User: What is this target, and where does the binder sit on it?

The target sequence: MVHSKYYKELKQYLEDYHPNLVKDEEFITTRSELAQETFIECSREGMNIEECQNEVNEVLYSGLHFSLYQLVEDIIEEMNLSFSDKDKFIMQMFLLIQPIAEKYKLDDNFERTSEYDKLYTEISQHINQYIKDYELQ

The starting design, an 81-residue minibinder: DDSDEDLLAKLKQYAAEIEKLMKQLKKYKSKAFERFAKALMRAGQDLIDAENDPEGRKEKVKKASRIIKTMKFALKNAKSS

The predicted pose of the binder on its target:
Amino acid sequence: MVHSKYYKELKQYLEDYHPNLVKDEEFITTRSELAQETFIECSREGMNIEECQNEVNEVLYSGLHFSLYQLVEDIIEEMNLSFSDKDKFIMQMFLLIQPIAEKYKLDDNFERTSEYDKLYTEISQHINQYIKDYELQ
Amino acid sequence: DDSDEDLLAKLKQYAAEIEKLMKQLKKYKSKAFERFAKALMRAGQDLIDAENDPEGRKEKVKKASRIIKTMKFALKNAKSS
């Protein structure tokens, strides 16, 4: 089956922001089909192209706006350290900190809550301790 | 692999799940959830049609299952108002 542009856009977004979901073909296919249906519906309702695209984006990315992976990447980037393979280290830390993140509801509004700062601090402290324990540079 | 009897049982099960999910989605003020509710309505109509369509039944049941899984994901990540 030929993949739509929405399939390709969502898969690229997941590769960048939700790598734990990138191999879930059923999820990606279903969301992209819903996005295509949404565009058709919005067009039939008389919305212009920009309005239709906004509705499509609401459907396509619902529940995916906060990225724990991006948070881990941002924390590591601010440390300004040299790594032999930074992308590998980011992924390792993303996996390492999952028990910390499980305590939080990471919905689409999470970045606007006071709990965002708490999570940022906990992850940063945990990664710094990991680096110190293993003398990584 | 599914027998006709198994597929007809899934029709009833998935129709009930769709009705429940539609009620749950409507509790939230979300444009995405309004679109998801429309998709659930179409899946429900497909299940009604599949009751008398042996050739299309398996595909319609499989599509409804995919839609149900996606809506459960959305509800799990829903913001409480």

Advisor: The target is a DUF1896 family protein from Bacteroidales. Its site is mostly helical, with acidic residues such as Glu41, Glu45 and Glu55 alongside hydrophobic ones such as Phe27, Leu34 and Val59. The binder lies against it through helices 2 and 3. Every structure and binding outcome here is computed, not measured.

User: With the starting design as the template, what does Phe33Tyr do in binder helix 2?

Advisor: Predicted affinity falls. Either ring only grazes target Ser62, so the contacts do not explain the cost of the added hydroxyl.

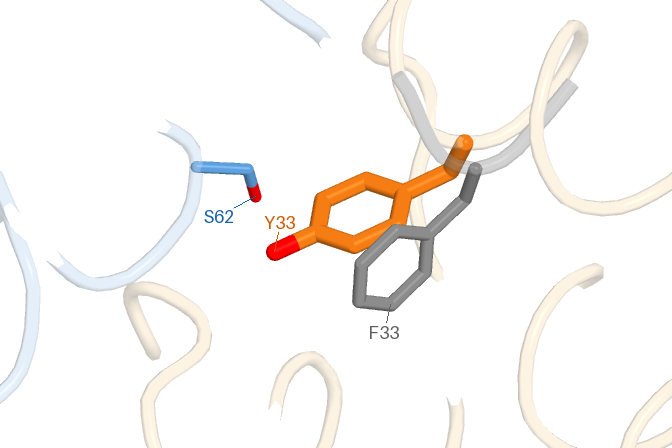
Phe33Tyr beside target Ser62, with the old side chain gray, the new one orange and the target's residues blue. Throughout, dashed lines are the polar contacts of just the one model drawn; the description keeps to bonds found in a majority of the models.

User: And Phe33Met?

Advisor: It is predicted to be tolerated, without gain. Flexible methionine brushes target Ser62 just as the ring does, suggesting that aromaticity is dispensable here. The template keeps Phe33.

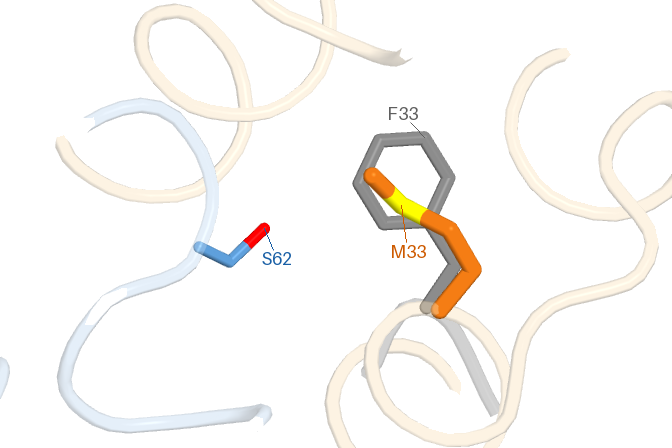
Phe33Met beside target Ser62.

User: What about Ile67Arg, in helix 3?

Advisor: This candidate scores far below the template. Isoleucine only skims target Thr30, yet with arginine the binder cannot be placed reliably. A long, charged side chain may be hard to accommodate in this space.

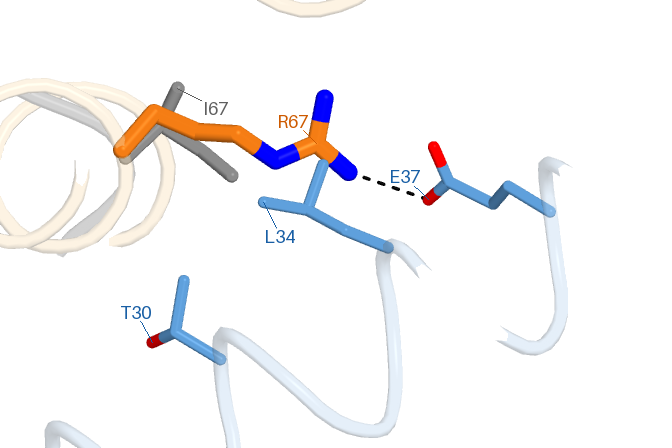
Ile67Arg with target Thr30, Leu34 and Glu37.

User: How does Lys38His fare in helix 2?

Advisor: It is predicted to bind better and becomes the template. Lysine forms a salt bridge with target Glu45, whereas histidine rests against target Glu41 and hydrogen-bonds to it. A compact ring offering both packing and a polar bond may be worth more than a flexible charge pair.

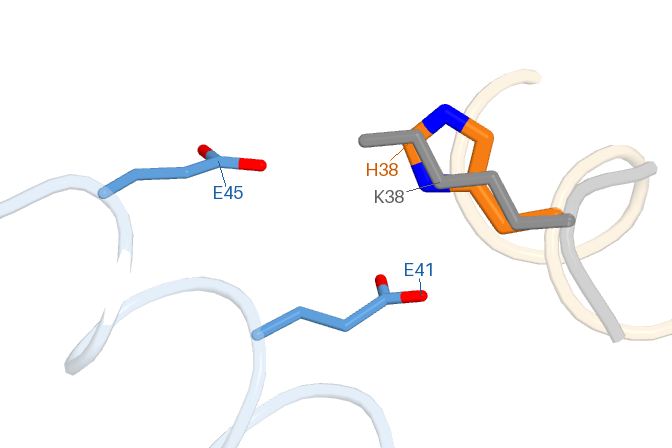
Lys38His with target Glu41 and Glu45.

User: What does Lys31Arg do on the same helix?

Advisor: Predicted affinity is essentially unchanged, so Lys31 stays. Lysine already lies against target Glu55 and pairs with its charge; arginine does the same with both Glu55 and Glu58. The extra salt bridge may add little because water competes for these charges.

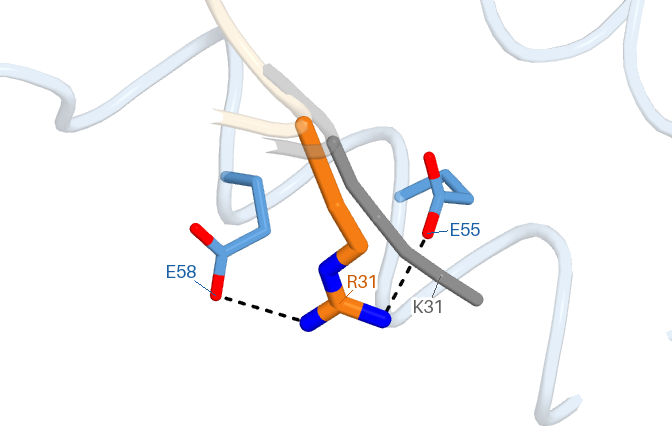
Lys31Arg with target Glu55 and Glu58.

User: And reversing a charge in helix 3, with Lys76Glu?

Advisor: The candidate scores level with the template and is not kept. Lysine hardly reaches target Lys105, while glutamate makes a backbone hydrogen bond with it. Binder Asn77 gains a backbone bond to target Asp108, and binder Ala78 meets target Ser62. However, binder Ser80 loses its hydrogen bond to target Asp107, and binder Lys79 nears the like charge of target Lys105. These changes may cancel.

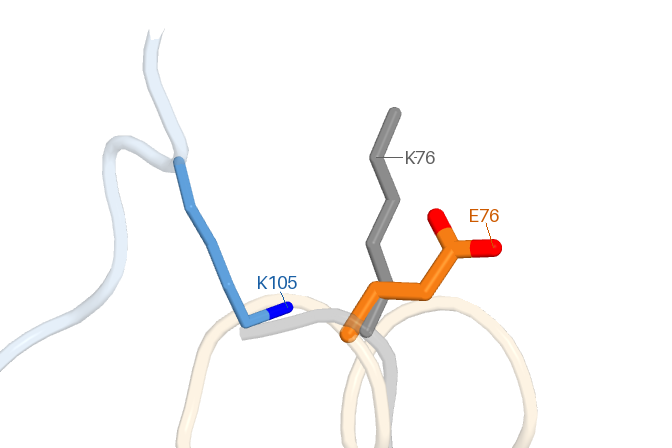
Lys76Glu beside target Lys105.

User: What happens with Arg35Val, in helix 2?

Advisor: Predicted affinity falls sharply. Arginine lies across target Thr38 and Val59 and forms salt bridges with Glu41, Glu45 and Glu55. With valine, no dependable binding arrangement emerges. Its short, beta-branched side chain may lack reach and suit the helix poorly.

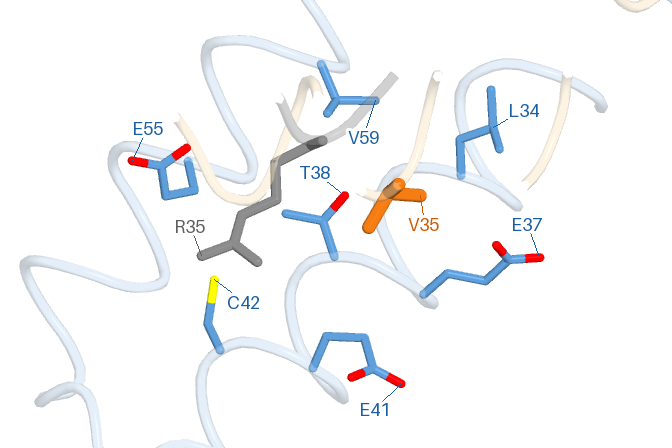
Arg35Val with target Thr38, Glu41, Glu55, Val59 and their neighbours.

User: And Arg35Lys?

Advisor: This too is predicted to be severely damaging, and Arg35 stays. The binder's placement becomes uncertain, so positive charge alone cannot replace arginine's contacts with the target. Side-chain shape and packing probably matter.

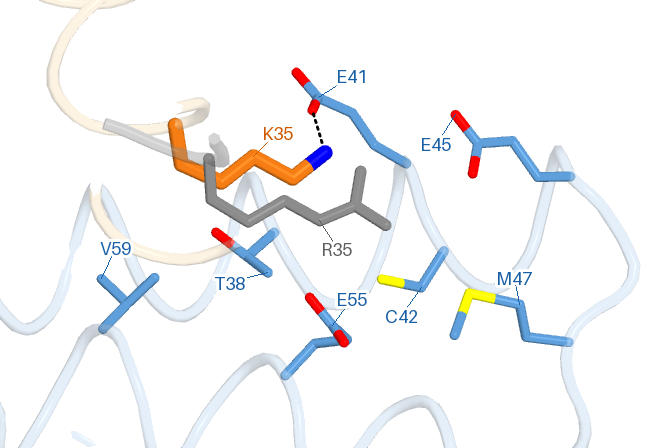
Arg35Lys with target residues including Thr38, Glu41, Glu45 and Glu55.

User: How does Phe73Thr do in helix 3?

Advisor: It scores far below the template. Phenylalanine nestles against target Phe27 and Leu64, while threonine holds no consistent contact. A small polar side chain seems unable to cover this hydrophobic patch.

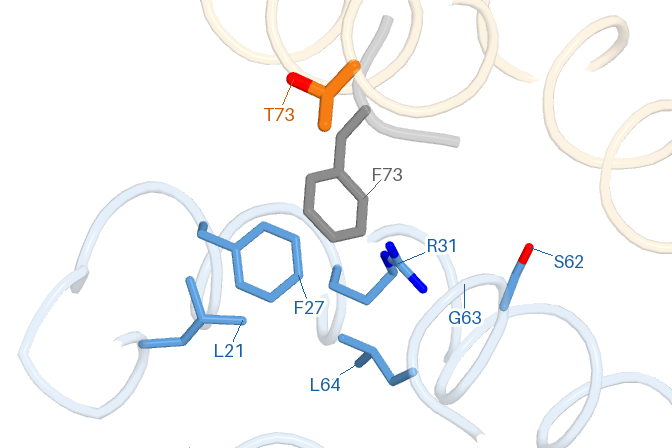
Phe73Thr with target Leu21, Phe27, Leu64 and nearby residues.

User: What about Phe73Gln?

Advisor: It is predicted to bind worse, so the template retains Phe73. Glutamine just brushes target Phe27, without the ring's packing on Leu64, and binder Ser80 loses its hydrogen bond to target Asp107. Its length may give it more reach than threonine, but an amide appears a poor substitute for a broad nonpolar face.

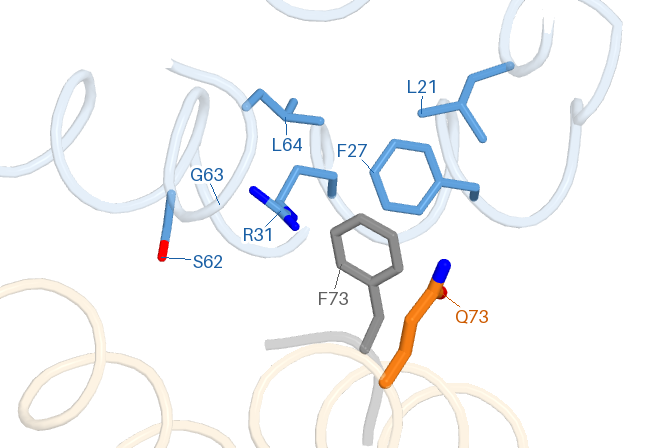
Phe73Gln with target residues including Phe27, Gly63 and Leu64.

User: What does Phe36Ala do in helix 2?

Advisor: The substitution is predicted to be highly damaging. Phenylalanine sits against target Leu34, Val59 and Ser62, and trimming it to a methyl leaves no trustworthy model of the complex. The ring probably serves as a hydrophobic anchor.

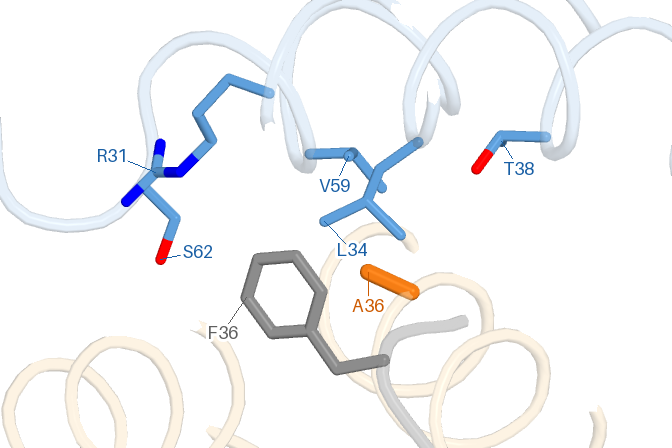
Phe36Ala laid onto the template's pose, with target Leu34, Val59, Ser62 and their neighbours.

User: And Phe36Asp?

Advisor: Predicted affinity again falls steeply, and Phe36 stays. The binder has no reliable placement. Aspartate removes the ring and would put a charge beside target Leu34 and Val59, where shedding its water is likely costly.

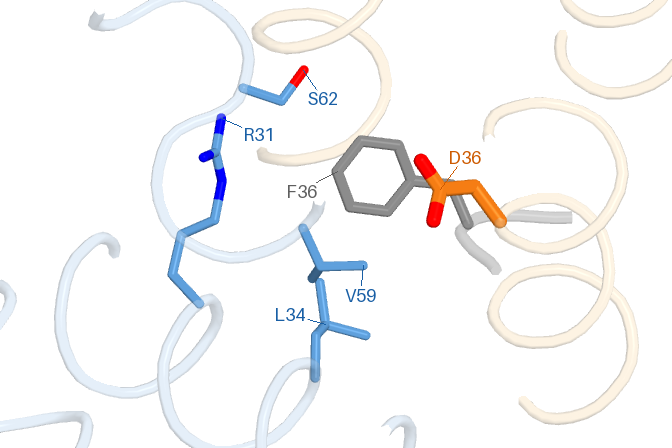
Phe36Asp laid onto the template's pose, with target Arg31, Leu34, Val59 and Ser62.

User: How does Thr70Gln fare in helix 3?

Advisor: It scores far above the template and replaces it. Threonine rests only on target Thr30. Glutamine lies against target Phe27, Thr30, Arg31 and Leu34, hydrogen-bonding to Arg31 and to the backbone of Phe27. Binder Ala32 also meets target Val59. The longer side chain seems to deliver its amide to partners that threonine cannot reach.

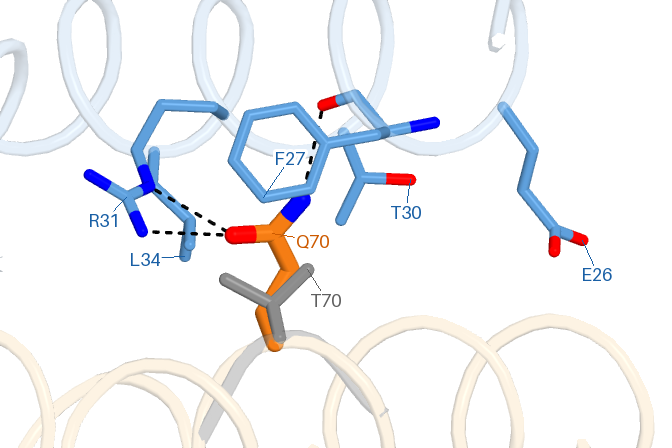
Thr70Gln with target Glu26, Phe27, Thr30, Arg31 and Leu34.

User: What about Ala74Ile, one helical turn along?

Advisor: Predicted affinity rises, and this candidate becomes the template. Alanine scarcely touches target Ser62, whereas isoleucine packs against target Arg31. Binder Arg35 gains packing on target Glu41, although binder Ala32 loses target Val59, and binder Ile67 and Gln70 lose target Leu34. The added bulk may fill space beside the nonpolar stem of the target arginine, outweighing those losses.

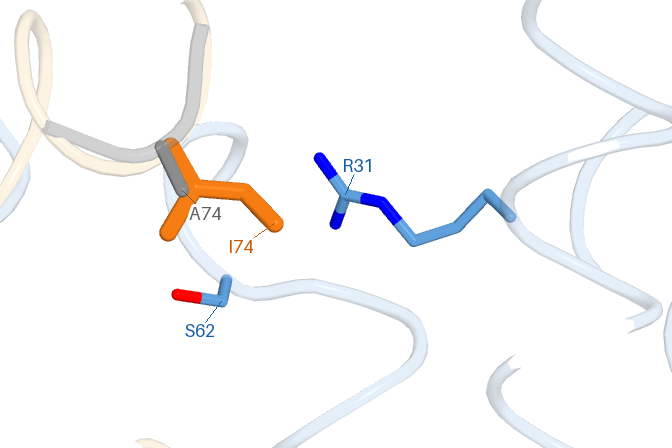
Ala74Ile with target Arg31 and Ser62.

User: What does Gln70Ser do to this template?

Advisor: The candidate is predicted to bind much worse, so Gln70 stays. Serine merely grazes target Thr30, Arg31 and Leu34, and the hydrogen bonds to Phe27 and Arg31 disappear. Binder Phe73 and Asn77 also lose contact with target Gly63, and Asn77 loses its backbone bond to target Asp108. As with threonine, a short hydroxyl side chain appears unable to span the gap.

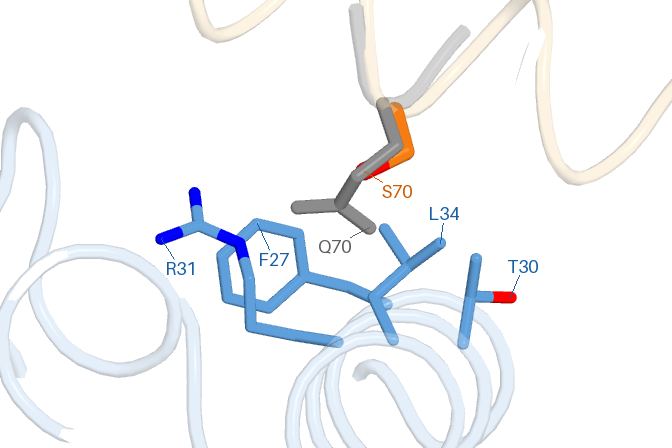
Gln70Ser with target Phe27, Thr30, Arg31 and Leu34.

User: And Arg35Leu, back in helix 2?

Advisor: It is predicted to be tolerated, scoring about the same, and the template keeps arginine. Leucine gives up the salt bridges and the contact with target Val59, but packs against target Thr38, Glu41 and Cys42. Binder Lys31 picks up a salt bridge to target Glu45, while binder Glu34 comes near that same negative charge. Good packing may therefore stand in for charge here. Valine and lysine belong to an earlier template, however, so the improved helix 3 could also be cushioning this change.

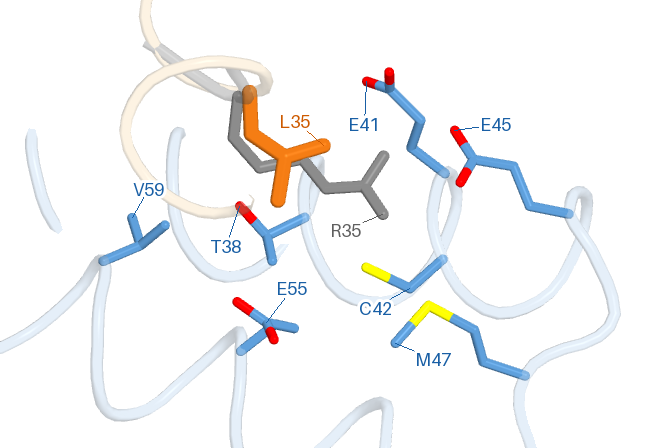
Arg35Leu with target Thr38, Glu41, Cys42, Glu45 and nearby residues.

User: What happens with Ala39Leu, also in helix 2?

Advisor: It scores below the template and is dropped. Alanine lightly touches target Leu34 and Glu37, and leucine presses against both. Binder Gln70 and Ile74 gain packing on target Leu34 and Ser62, respectively. But binder Arg35, His38 and Met71 lose their respective packing on target Val59, Glu41 and Leu34, and binder Arg42 approaches the like charge of target Arg44. The bulk probably displaces neighbours that already fit.

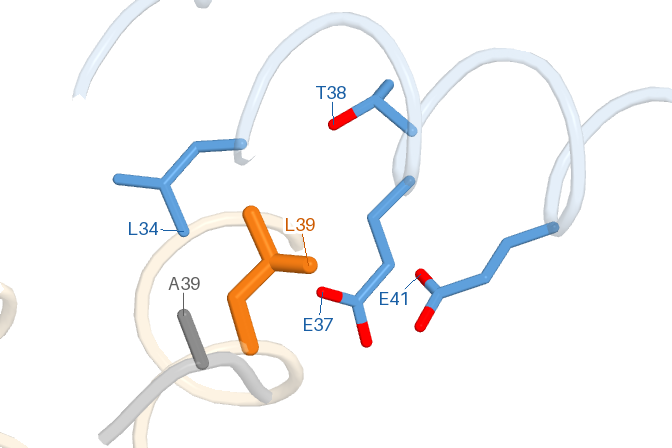
Ala39Leu with target Leu34, Glu37, Thr38 and Glu41.

User: Which design is best overall?

Advisor: The one carrying Lys38His, Thr70Gln and Ala74Ile. It is predicted to bind far better than the start, with a confidently modelled interface.

Its sequence: DDSDEDLLAKLKQYAAEIEKLMKQLKKYKSKAFERFAHALMRAGQDLIDAENDPEGRKEKVKKASRIIKQMKFILKNAKSS

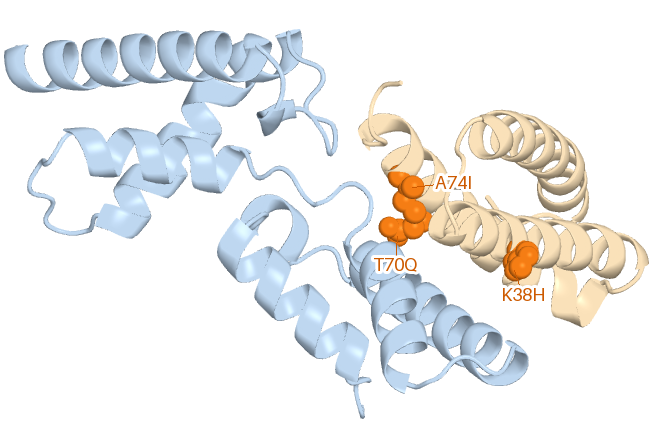
The final complex, with the target pale blue, the binder pale orange and the side chains from Lys38His, Thr70Gln and Ala74Ile as orange spheres.

User: So what does this target want from a binder?

Advisor: The predictions favor large hydrophobic anchors: binder Phe36 against target Val59 and Ser62, and binder Phe73 against target Leu21, Phe27, Gly63 and Leu64. They also favor a long hydrogen-bonding side chain, glutamine, at binder position 70, and isoleucine's nonpolar bulk at 74, both engaging target Arg31.

Along the target's acidic stretch, fit seems to matter as well as charge. Histidine is preferred to lysine at binder position 38. Position 35 favors arginine, with leucine comparable in the final template. Binder Arg42, Arg66 and Lys69 supply further salt bridges, though no substitution tests their worth.

The predictions argue against small or polar replacements for the anchors, short side chains at binder position 70, valine or lysine at 35, arginine at 67, tyrosine at 33 and leucine's bulk at 39. An added contact does not by itself raise predicted affinity, so weigh it against what the neighbouring residues lose.